# Designing a minibinder against an Arabidopsis Gnk2-homologous domain

A site built from β-strands and loops poses a mixed chemical problem. Its nonpolar side chains favor burial, but covering them can also strip water from nearby charges and backbone groups, which then need new partners. The site here belonged to the Gnk2-homologous domain of putative cysteine-rich repeat secretory protein 21 from Arabidopsis thaliana.

Target sequence: YQNNFFMYNAKDVSGDIELFNKNTRDLLHELKEKANIKSKKDFMYAAGEKGLGEKKLYAMVQCTKDLTPNNCNVCLNWIMAKLPKCCKGKQGGRVLSTSCNFRYELYPF

Starting 64-residue minibinder: SEEEKMELARKVVEEVAERNKLRIPKSLKKRFIELAVYPEEGYVYKGEYAKFFLEALREYKKLQ

The predicted pose of the binder on its target:
């Protein structure tokens, strides 16, 4: 079972949907690694952007601060696996769980 | 005031959750309260809590 809340932007991605989904996963995965750097002021949080030609992809990931870095990685991997069910082909999406969440959009937030 | 809106949304979220016999983790409840007061336009909600949240949002909006 799953204790998740999914949200997606109703606007569809035009063009190569599979490439967009790959770029989204790659950015979220990169941010997951950055969120677990203990020396950062915003430990357990990372935000960033990635150019997609004429558009930019903006994303963030977050874990609750009671998680260890390993548990944050496990939590984020788990909700990132929800991307096909949540948000495939949409210009934005968010998955929220008890201990972690992510968001992506084609506009800064 | 924003504080009044947040308190009203909290009561609605809690009432609807109890009515549906749902236990909602505290961190998610806070997010649902914020989303009820500041809903994101053009978004579709899915997953385990989607029906609950939409019910809560409808009831909160009736009180506005």
């Amino acid at each position: 079972y799953q204790n998740n809340f999914f949200m997606y932007n109703a606007k569809d991605v035009s063009g190569d949907i599979e490439l967009f989904n790959k770029n989204t996963r790659d950015l979220l995965h990169e941010l997951k690694e950055k969120a677990n750097i203990k020396s950062k002021k915003d430990f357990m949080y990372a935000a960033g952007e990635k150019g997609l030609g004429e558009k930019k992809l903006y994303a963030m990931v977050q874990c609750t601060k009671d998680l260890t870095p390993n548990n944050c990685n496990v939590c984020l991997n788990w909700i990132m696996a929800k991307l096909p069910k949540c948000c495939k082909g949409k210009q934005g999406g968010r998955v929220l769980s008890t201990s972690c969440n992510f968001r992506y959009e084609l506009y800064p937030f | 005031s924003e504080e009044e809106k947040m308190e009203l949304a909290r009561k609605v979220v809690e009432e609807v959750a109890e009515r549906n016999k749902l236990r909602i983790p505290k961190s998610l409840k806070k997010r649902f309260i914020e989303l009820a007061v500041y809903p994101e336009e053009g978004y579709v909600y899915k997953g385990e809590y989607a029906k609950f949240f939409l019910e809560a949002l409808r009831e909160y909006k009736k009180l506005q």

All structures and binding outcomes below were computed, and none was tested experimentally. At each step, a script made replacements in the incumbent, the best binder up to that point. The starting design had no reliably modeled position on the target.

## The binder's helices and short strand

In step 1, with leucine in place of Phe32 in helix 2, and proline and threonine in place of the loop residues Glu48 and Tyr49, predicted binding was poorer. Neither design docked convincingly, so no contact could explain the difference.

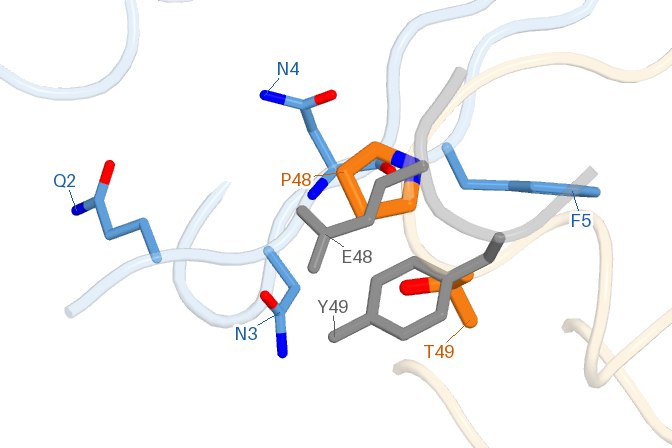
Proline in place of Glu48 and threonine in place of Tyr49 near target Asn3, Asn4 and Phe5, with old side chains gray, new ones orange and target residues blue. Here and below, any dashes link polar atoms that lie close in one sampled model; the discussion ignores those that don't recur across predictions.

With tyrosine alone in place of Phe32 in step 2, modeled binding was reduced. The replacement added a hydroxyl to the ring, but its surroundings remained uncertain, and the starting design stayed.

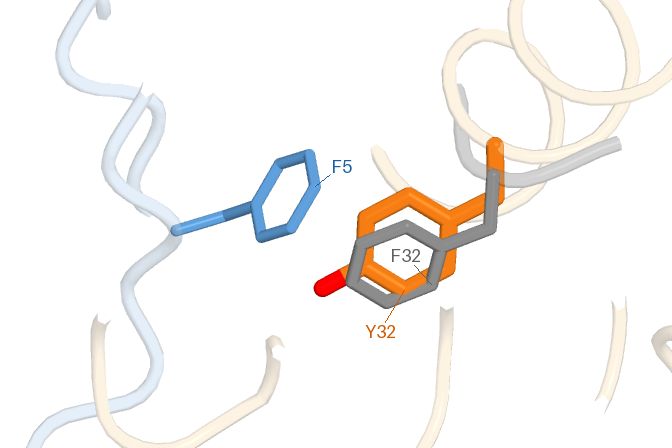
Tyrosine in place of Phe32, with target Phe5.

Step 3 put tryptophan in place of the loop residue Gly42 and valine in place of Tyr45 on the strand, and was predicted to fall below the incumbent. One position gained bulk and the other lost a ring, again without a dependable pose to interpret.

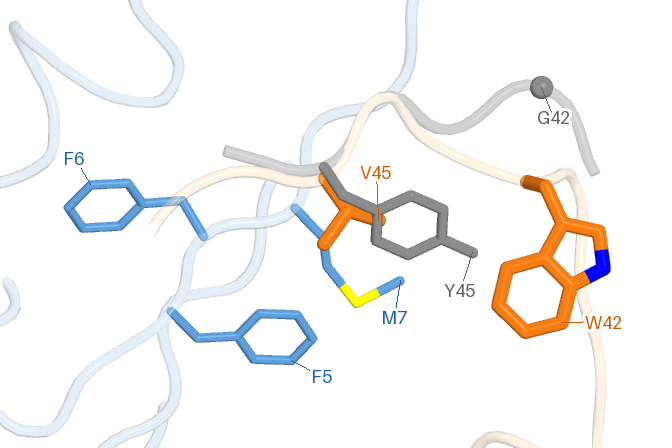
Tryptophan in place of Gly42 and valine in place of Tyr45, with target Phe5, Phe6 and Met7.

With valine in place of Tyr43 and phenylalanine in place of Val44 on the strand, plus tryptophan in place of Phe53 in helix 3, the step 4 binder was expected to bind less tightly. This rearrangement of aromatic groups also left the docking unresolved.

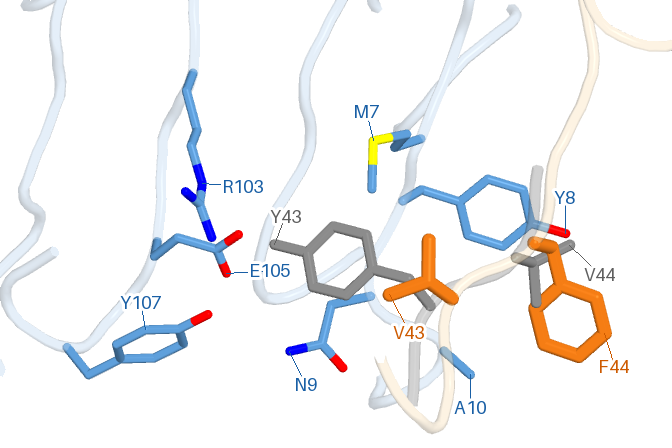
Valine in place of Tyr43 and phenylalanine in place of Val44, with target residues including Met7, Tyr8 and Asn9.

## The strand edge and its flanking loops

In step 5, lysine in place of Glu40, glutamate in place of Lys46 and aspartate in place of Glu48 helped predicted binding, and all were kept. A credible complex now appeared. On the binder's strand, Glu46 made a backbone hydrogen bond with target Phe6, packed against it and target Tyr8, and hydrogen-bonded to that tyrosine. In the following loop, Asp48 lay against target Asn3 and bonded to the backbone of target Asn4 through both main chain and side chain. In the preceding loop, Lys40 touched target Met7, although close to the like charge of target Arg103.

The backbone bonds suggested that the binder was pairing with a target strand, as in a β-sheet. No single replacement could be credited.

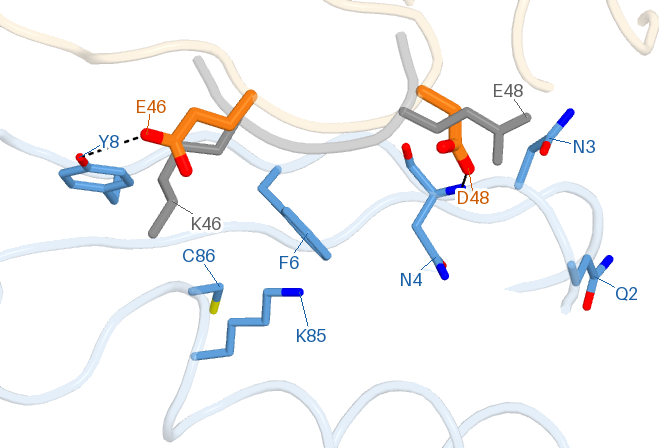
Glutamate in place of Lys46 and aspartate in place of Glu48, with target residues including Asn4, Phe6 and Tyr8.

With isoleucine in place of Ala36 in helix 2 and alanine in place of the loop residue Pro39, modeled binding appeared greatly enhanced in step 6, and both were carried forward. Neither position touched the target consistently, before or after. Elsewhere, binder Leu35 gained contact with target Leu96, binder Tyr43 reached target Glu105, and binder Lys40 traded target Met7 and Arg103 for Tyr107. Binder Arg31 also lost its close approach to target Arg94. The pair may have adjusted how the helix and loop presented their neighbors.

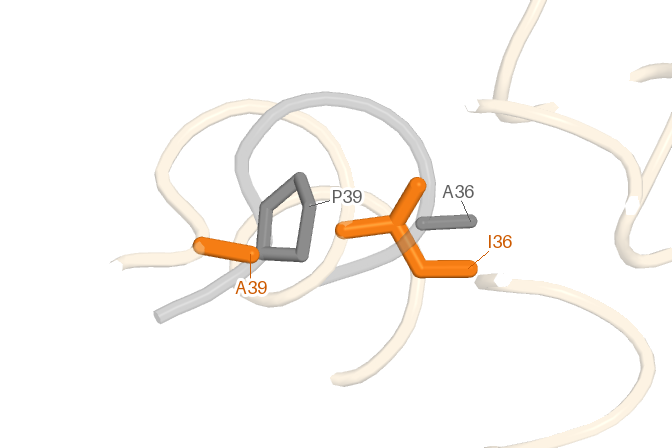
Isoleucine in place of Ala36 and alanine in place of Pro39, with no target residue near enough to draw.

## The face of helix 2

When step 7 put glutamate in place of Lys30, predicted binding was comparable. Neither side chain made a lasting target contact, which probably explained the indifference to charge reversal. Lysine stayed.

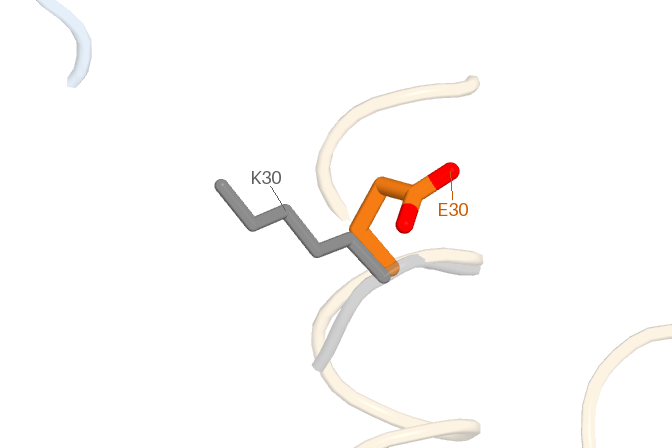
Glutamate in place of Lys30, with no target residue within drawing range.

With isoleucine in place of Leu35 in step 8, computed binding was enhanced, giving a new incumbent. Leucine had rested against target Phe5, Met7 and Leu96, and isoleucine kept only the latter two. Binder Arg31 also came back near target Arg94. These contacts did not explain the gain. Isoleucine branches closer to the backbone, so its shape may have suited this hydrophobic patch better.

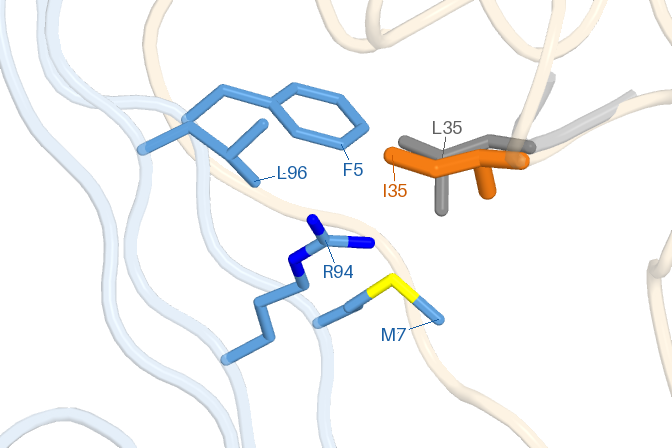
Isoleucine in place of Leu35, with target Phe5, Met7, Arg94 and Leu96.

## Side chains along the paired strand

Step 9, with glutamine in place of Glu46 and valine in place of Asp48, was predicted to be level with the incumbent and was not kept. Gln46 preserved the packing and backbone bond with target Phe6. Val48 gave up packing against target Asn3 and Asn4, along with aspartate's side-chain hydrogen bond, but retained the main-chain bond to Asn4. Binder Glu34 gained a salt bridge to target Arg94. The pairing apparently did not require either acid.

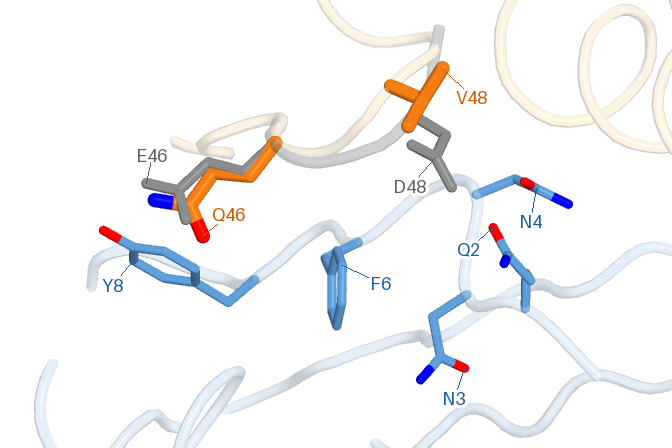
Glutamine in place of Glu46 and valine in place of Asp48, with target residues including Asn4 and Phe6.

With isoleucine in place of Tyr43 and tryptophan in place of Glu46, the step 10 binder was expected to bind far less tightly, and its docking became uncertain. Tyr43 had lain against target Met7, Tyr8, Asn9 and Glu105 while hydrogen-bonding to target Glu105 and Tyr107. Isoleucine offered neither a flat ring nor a hydroxyl, though the bulky tryptophan could also have disturbed the pairing with target Phe6.

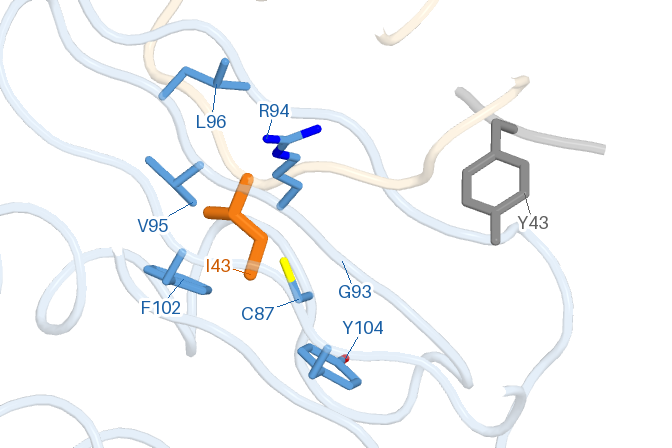
Isoleucine in place of Tyr43, superposed on the incumbent's pose, with target residues including Arg94, Leu96 and Tyr104.

In step 11, aspartate in place of Tyr43 and serine in place of Ala50 severely hindered predicted binding, leaving no trustworthy pose. Aspartate removed the ring and would have brought negative charge toward target Glu105. Ala50, in helix 3, had only grazed target Phe5, so the tyrosine's loss seemed the likelier cause, although it was not isolated.

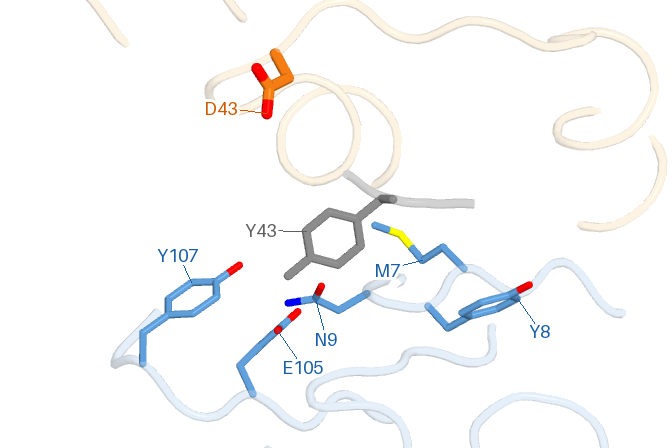
Aspartate in place of Tyr43, superposed on the incumbent's pose, with target residues including Met7, Glu105 and Tyr107.

## The hydrophobic patch and its polar rim

With methionine in place of Phe53 in step 12, modeled binding appeared unaffected. Both side chains packed against target Phe5, suggesting that a flexible nonpolar chain could do the ring's job. Nearby packing shifted, with binder Ile35 reaching target Phe5 and Arg94, but the incumbent stayed.

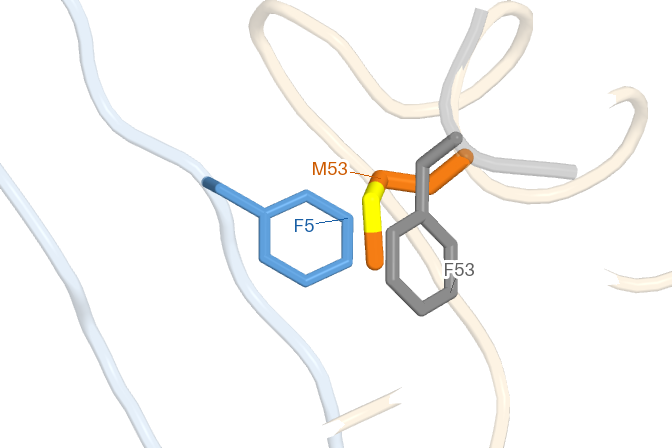
Methionine in place of Phe53, with target Phe5.

When step 13 put leucine in place of both Phe32 and Ile35, and proline in place of Asp48, predicted binding was much poorer. Leu32 still met target Phe5, and Leu35 added that residue to its contacts with target Met7 and Leu96. Pro48 touched target Asn4 but lost the hydrogen bonds to it and the contact with target Asn3. Proline lacks a backbone NH, so it may have frayed the strand pairing. However, this step also reversed the earlier gain at position 35 and removed a ring at 32.

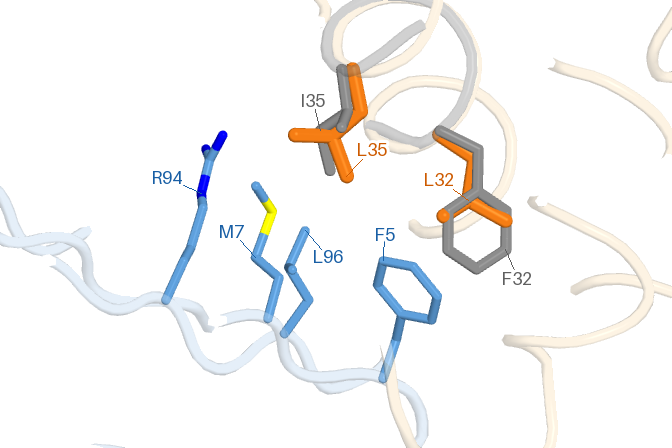
Leucine in place of Phe32 and Ile35, with target Phe5, Met7, Arg94 and Leu96.

With glutamate in place of both Arg31 and Lys40, and arginine in place of Glu46, computed binding was maintained in step 14. Binder Arg31 had hydrogen-bonded to target Gln62 while sitting near the like charge of target Arg94. Glu31 instead formed a salt bridge with that arginine and still packed against target Leu96. Glu40 exchanged packing for a hydrogen bond with target Tyr107, and Arg46 retained the contacts with target Phe6. Exposed salt bridges compete with water, which may explain the lack of net gain, or the replacements may have offset each other. None was kept.

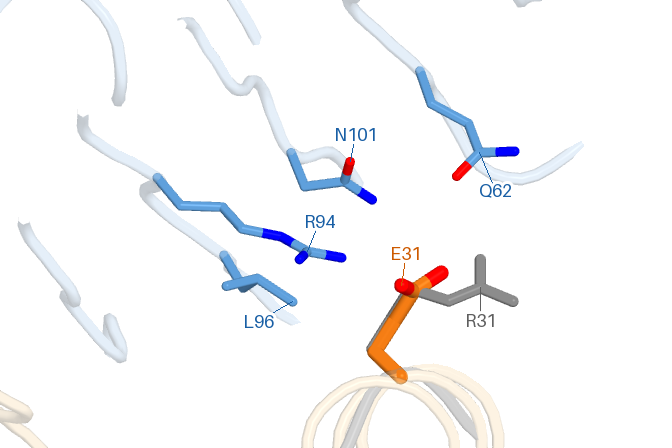
Glutamate in place of Arg31, with target Gln62, Arg94, Leu96 and Asn101.

Step 15 put threonine in place of Tyr43 and asparagine in place of Tyr45, and was predicted to fall far below the incumbent, with no dependable docking. Tyr45 had covered target Phe5 and Met7, while Tyr43 had extended from target Met7 to Glu105 and Tyr107. Small polar side chains presumably could not cover that surface.

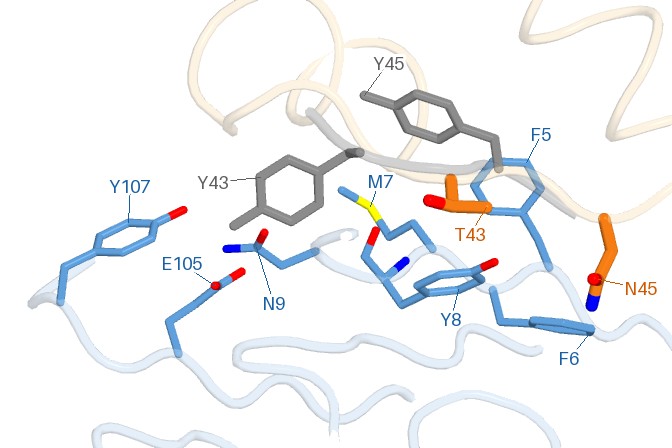
Threonine in place of Tyr43 and asparagine in place of Tyr45, superposed on the incumbent's pose, with target residues including Phe5, Met7 and Glu105.

## Where helix 2 and the strand meet the target

With tyrosine in place of Leu28 in helix 2 and histidine in place of Asp48, the step 16 binder was expected to bind more tightly and became the incumbent. Tyr28 kept leucine's packing against target Leu96, Ser97 and Thr98 and added hydrogen bonds to the backbone of target Asn3 and Leu96. His48 retained the packing and main-chain pairing but lost aspartate's side-chain bond to target Asn4.

Binder Phe32 took over from Ile35 in contacting target Leu96, and binder Glu34 formed a salt bridge with target Arg94. Tyrosine's combination of packing and polar bonding was a plausible source of the gain, though it was not tried without the histidine.

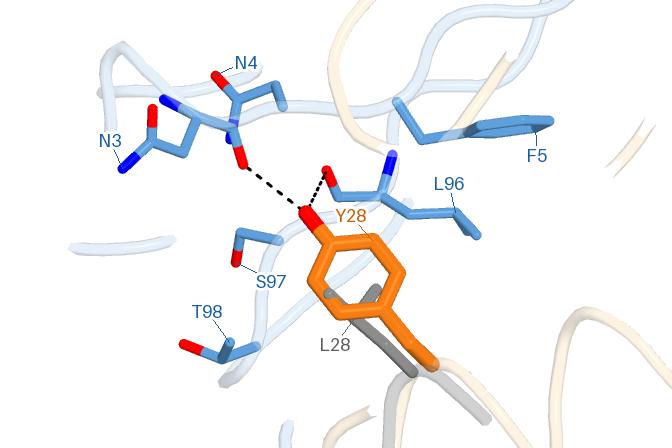
Tyrosine in place of Leu28, with target residues including Asn3, Leu96, Ser97 and Thr98.

In step 17, leucine in place of Ile35 and lysine in place of Glu46 strongly hindered predicted binding. Leu35 added target Phe5 to its contact with Met7, and Lys46 kept the backbone bond while adding packing against target Phe6 and Tyr8. Yet binder Phe32 lost target Leu96, binder His48 stopped packing against target Asn4, and the bridge from binder Glu34 to target Arg94 disappeared. Leucine had already compared poorly at 35, whereas arginine had been tolerated at 46 in step 14, so positive charge alone seemed an insufficient explanation.

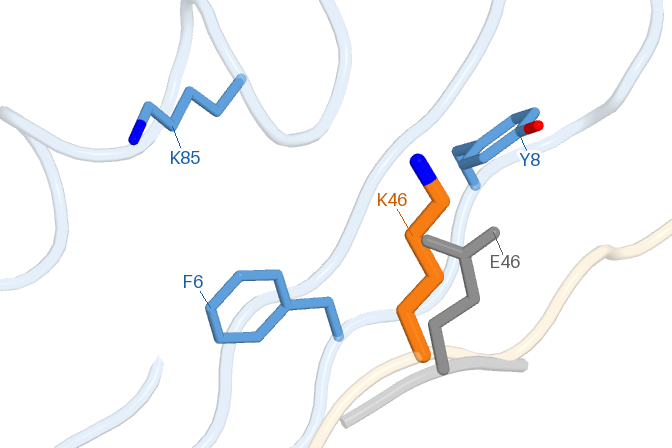
Lysine in place of Glu46, with target Phe6, Tyr8 and Lys85.

With asparagine alone in place of Tyr45 in step 18, modeled binding appeared sharply diminished, and the binder no longer settled into a reliable pose. This replacement isolated the position. A short polar amide probably could not substitute for the ring lying over target Phe5 and Met7.

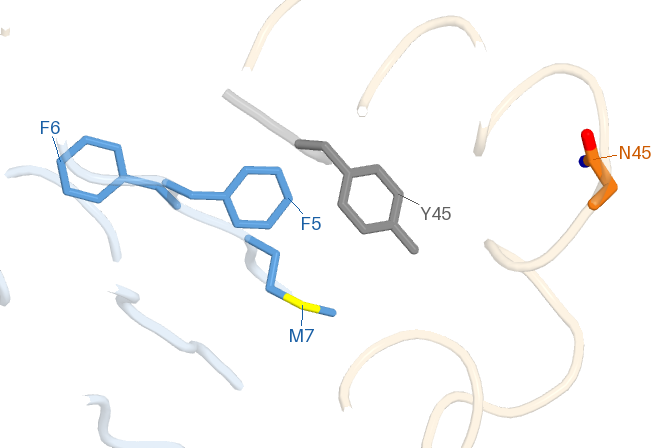
Asparagine in place of Tyr45, superposed on the incumbent's pose, with target Phe5, Phe6 and Met7.

## What this target wants from a binder

The best design overall came from step 16, with a confidently modeled interface and far better predicted binding than the start. It carried the replacements Tyr28, Ile35, Ile36, Ala39, Lys40, Glu46 and His48.

Final sequence: SEEEKMELARKVVEEVAERNKLRIPKSYKKRFIEIIVYAKEGYVYEGHYAKFFLEALREYKKLQ

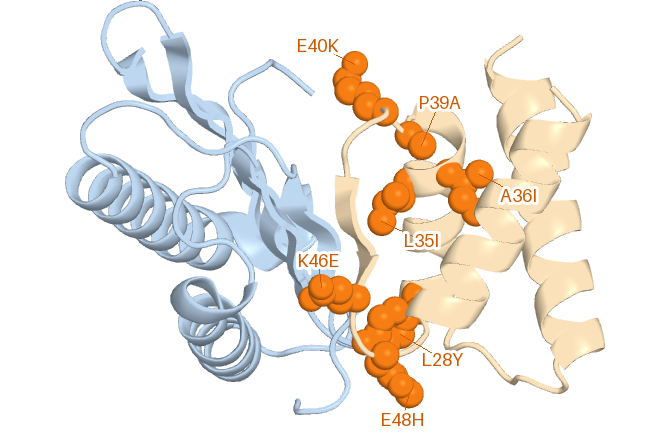
The final complex, with the target pale blue, the binder pale orange and side chains that differ from the start as orange spheres.

The predictions favored backbone pairing from binder positions 42, 44, 46 and 48 to target Ala10, Tyr8, Phe6 and Asn4, respectively. Several side chains were accommodated at 46 and 48. Between the paired residues, the models favored binder Tyr45 over target Phe5 and Met7, and binder Tyr43 reaching toward target Glu105 and Tyr107. The evidence was firmer for Tyr45, since Tyr43 was never replaced alone.

Beside the strand, the models favored nonpolar cover from binder Phe32, Ile35 and either phenylalanine or methionine at 53. Binder Tyr28, introduced with His48, combined packing with hydrogen bonds to the target's backbone, and the Ile36 and Ala39 pair seemed to help indirectly. Charge reversals at binder positions 30, 31 and 40 brought no predicted gain in the later variants tried. The predictions argued against shrinking either strand tyrosine, returning to leucine at 35 and, less certainly, putting proline at 48.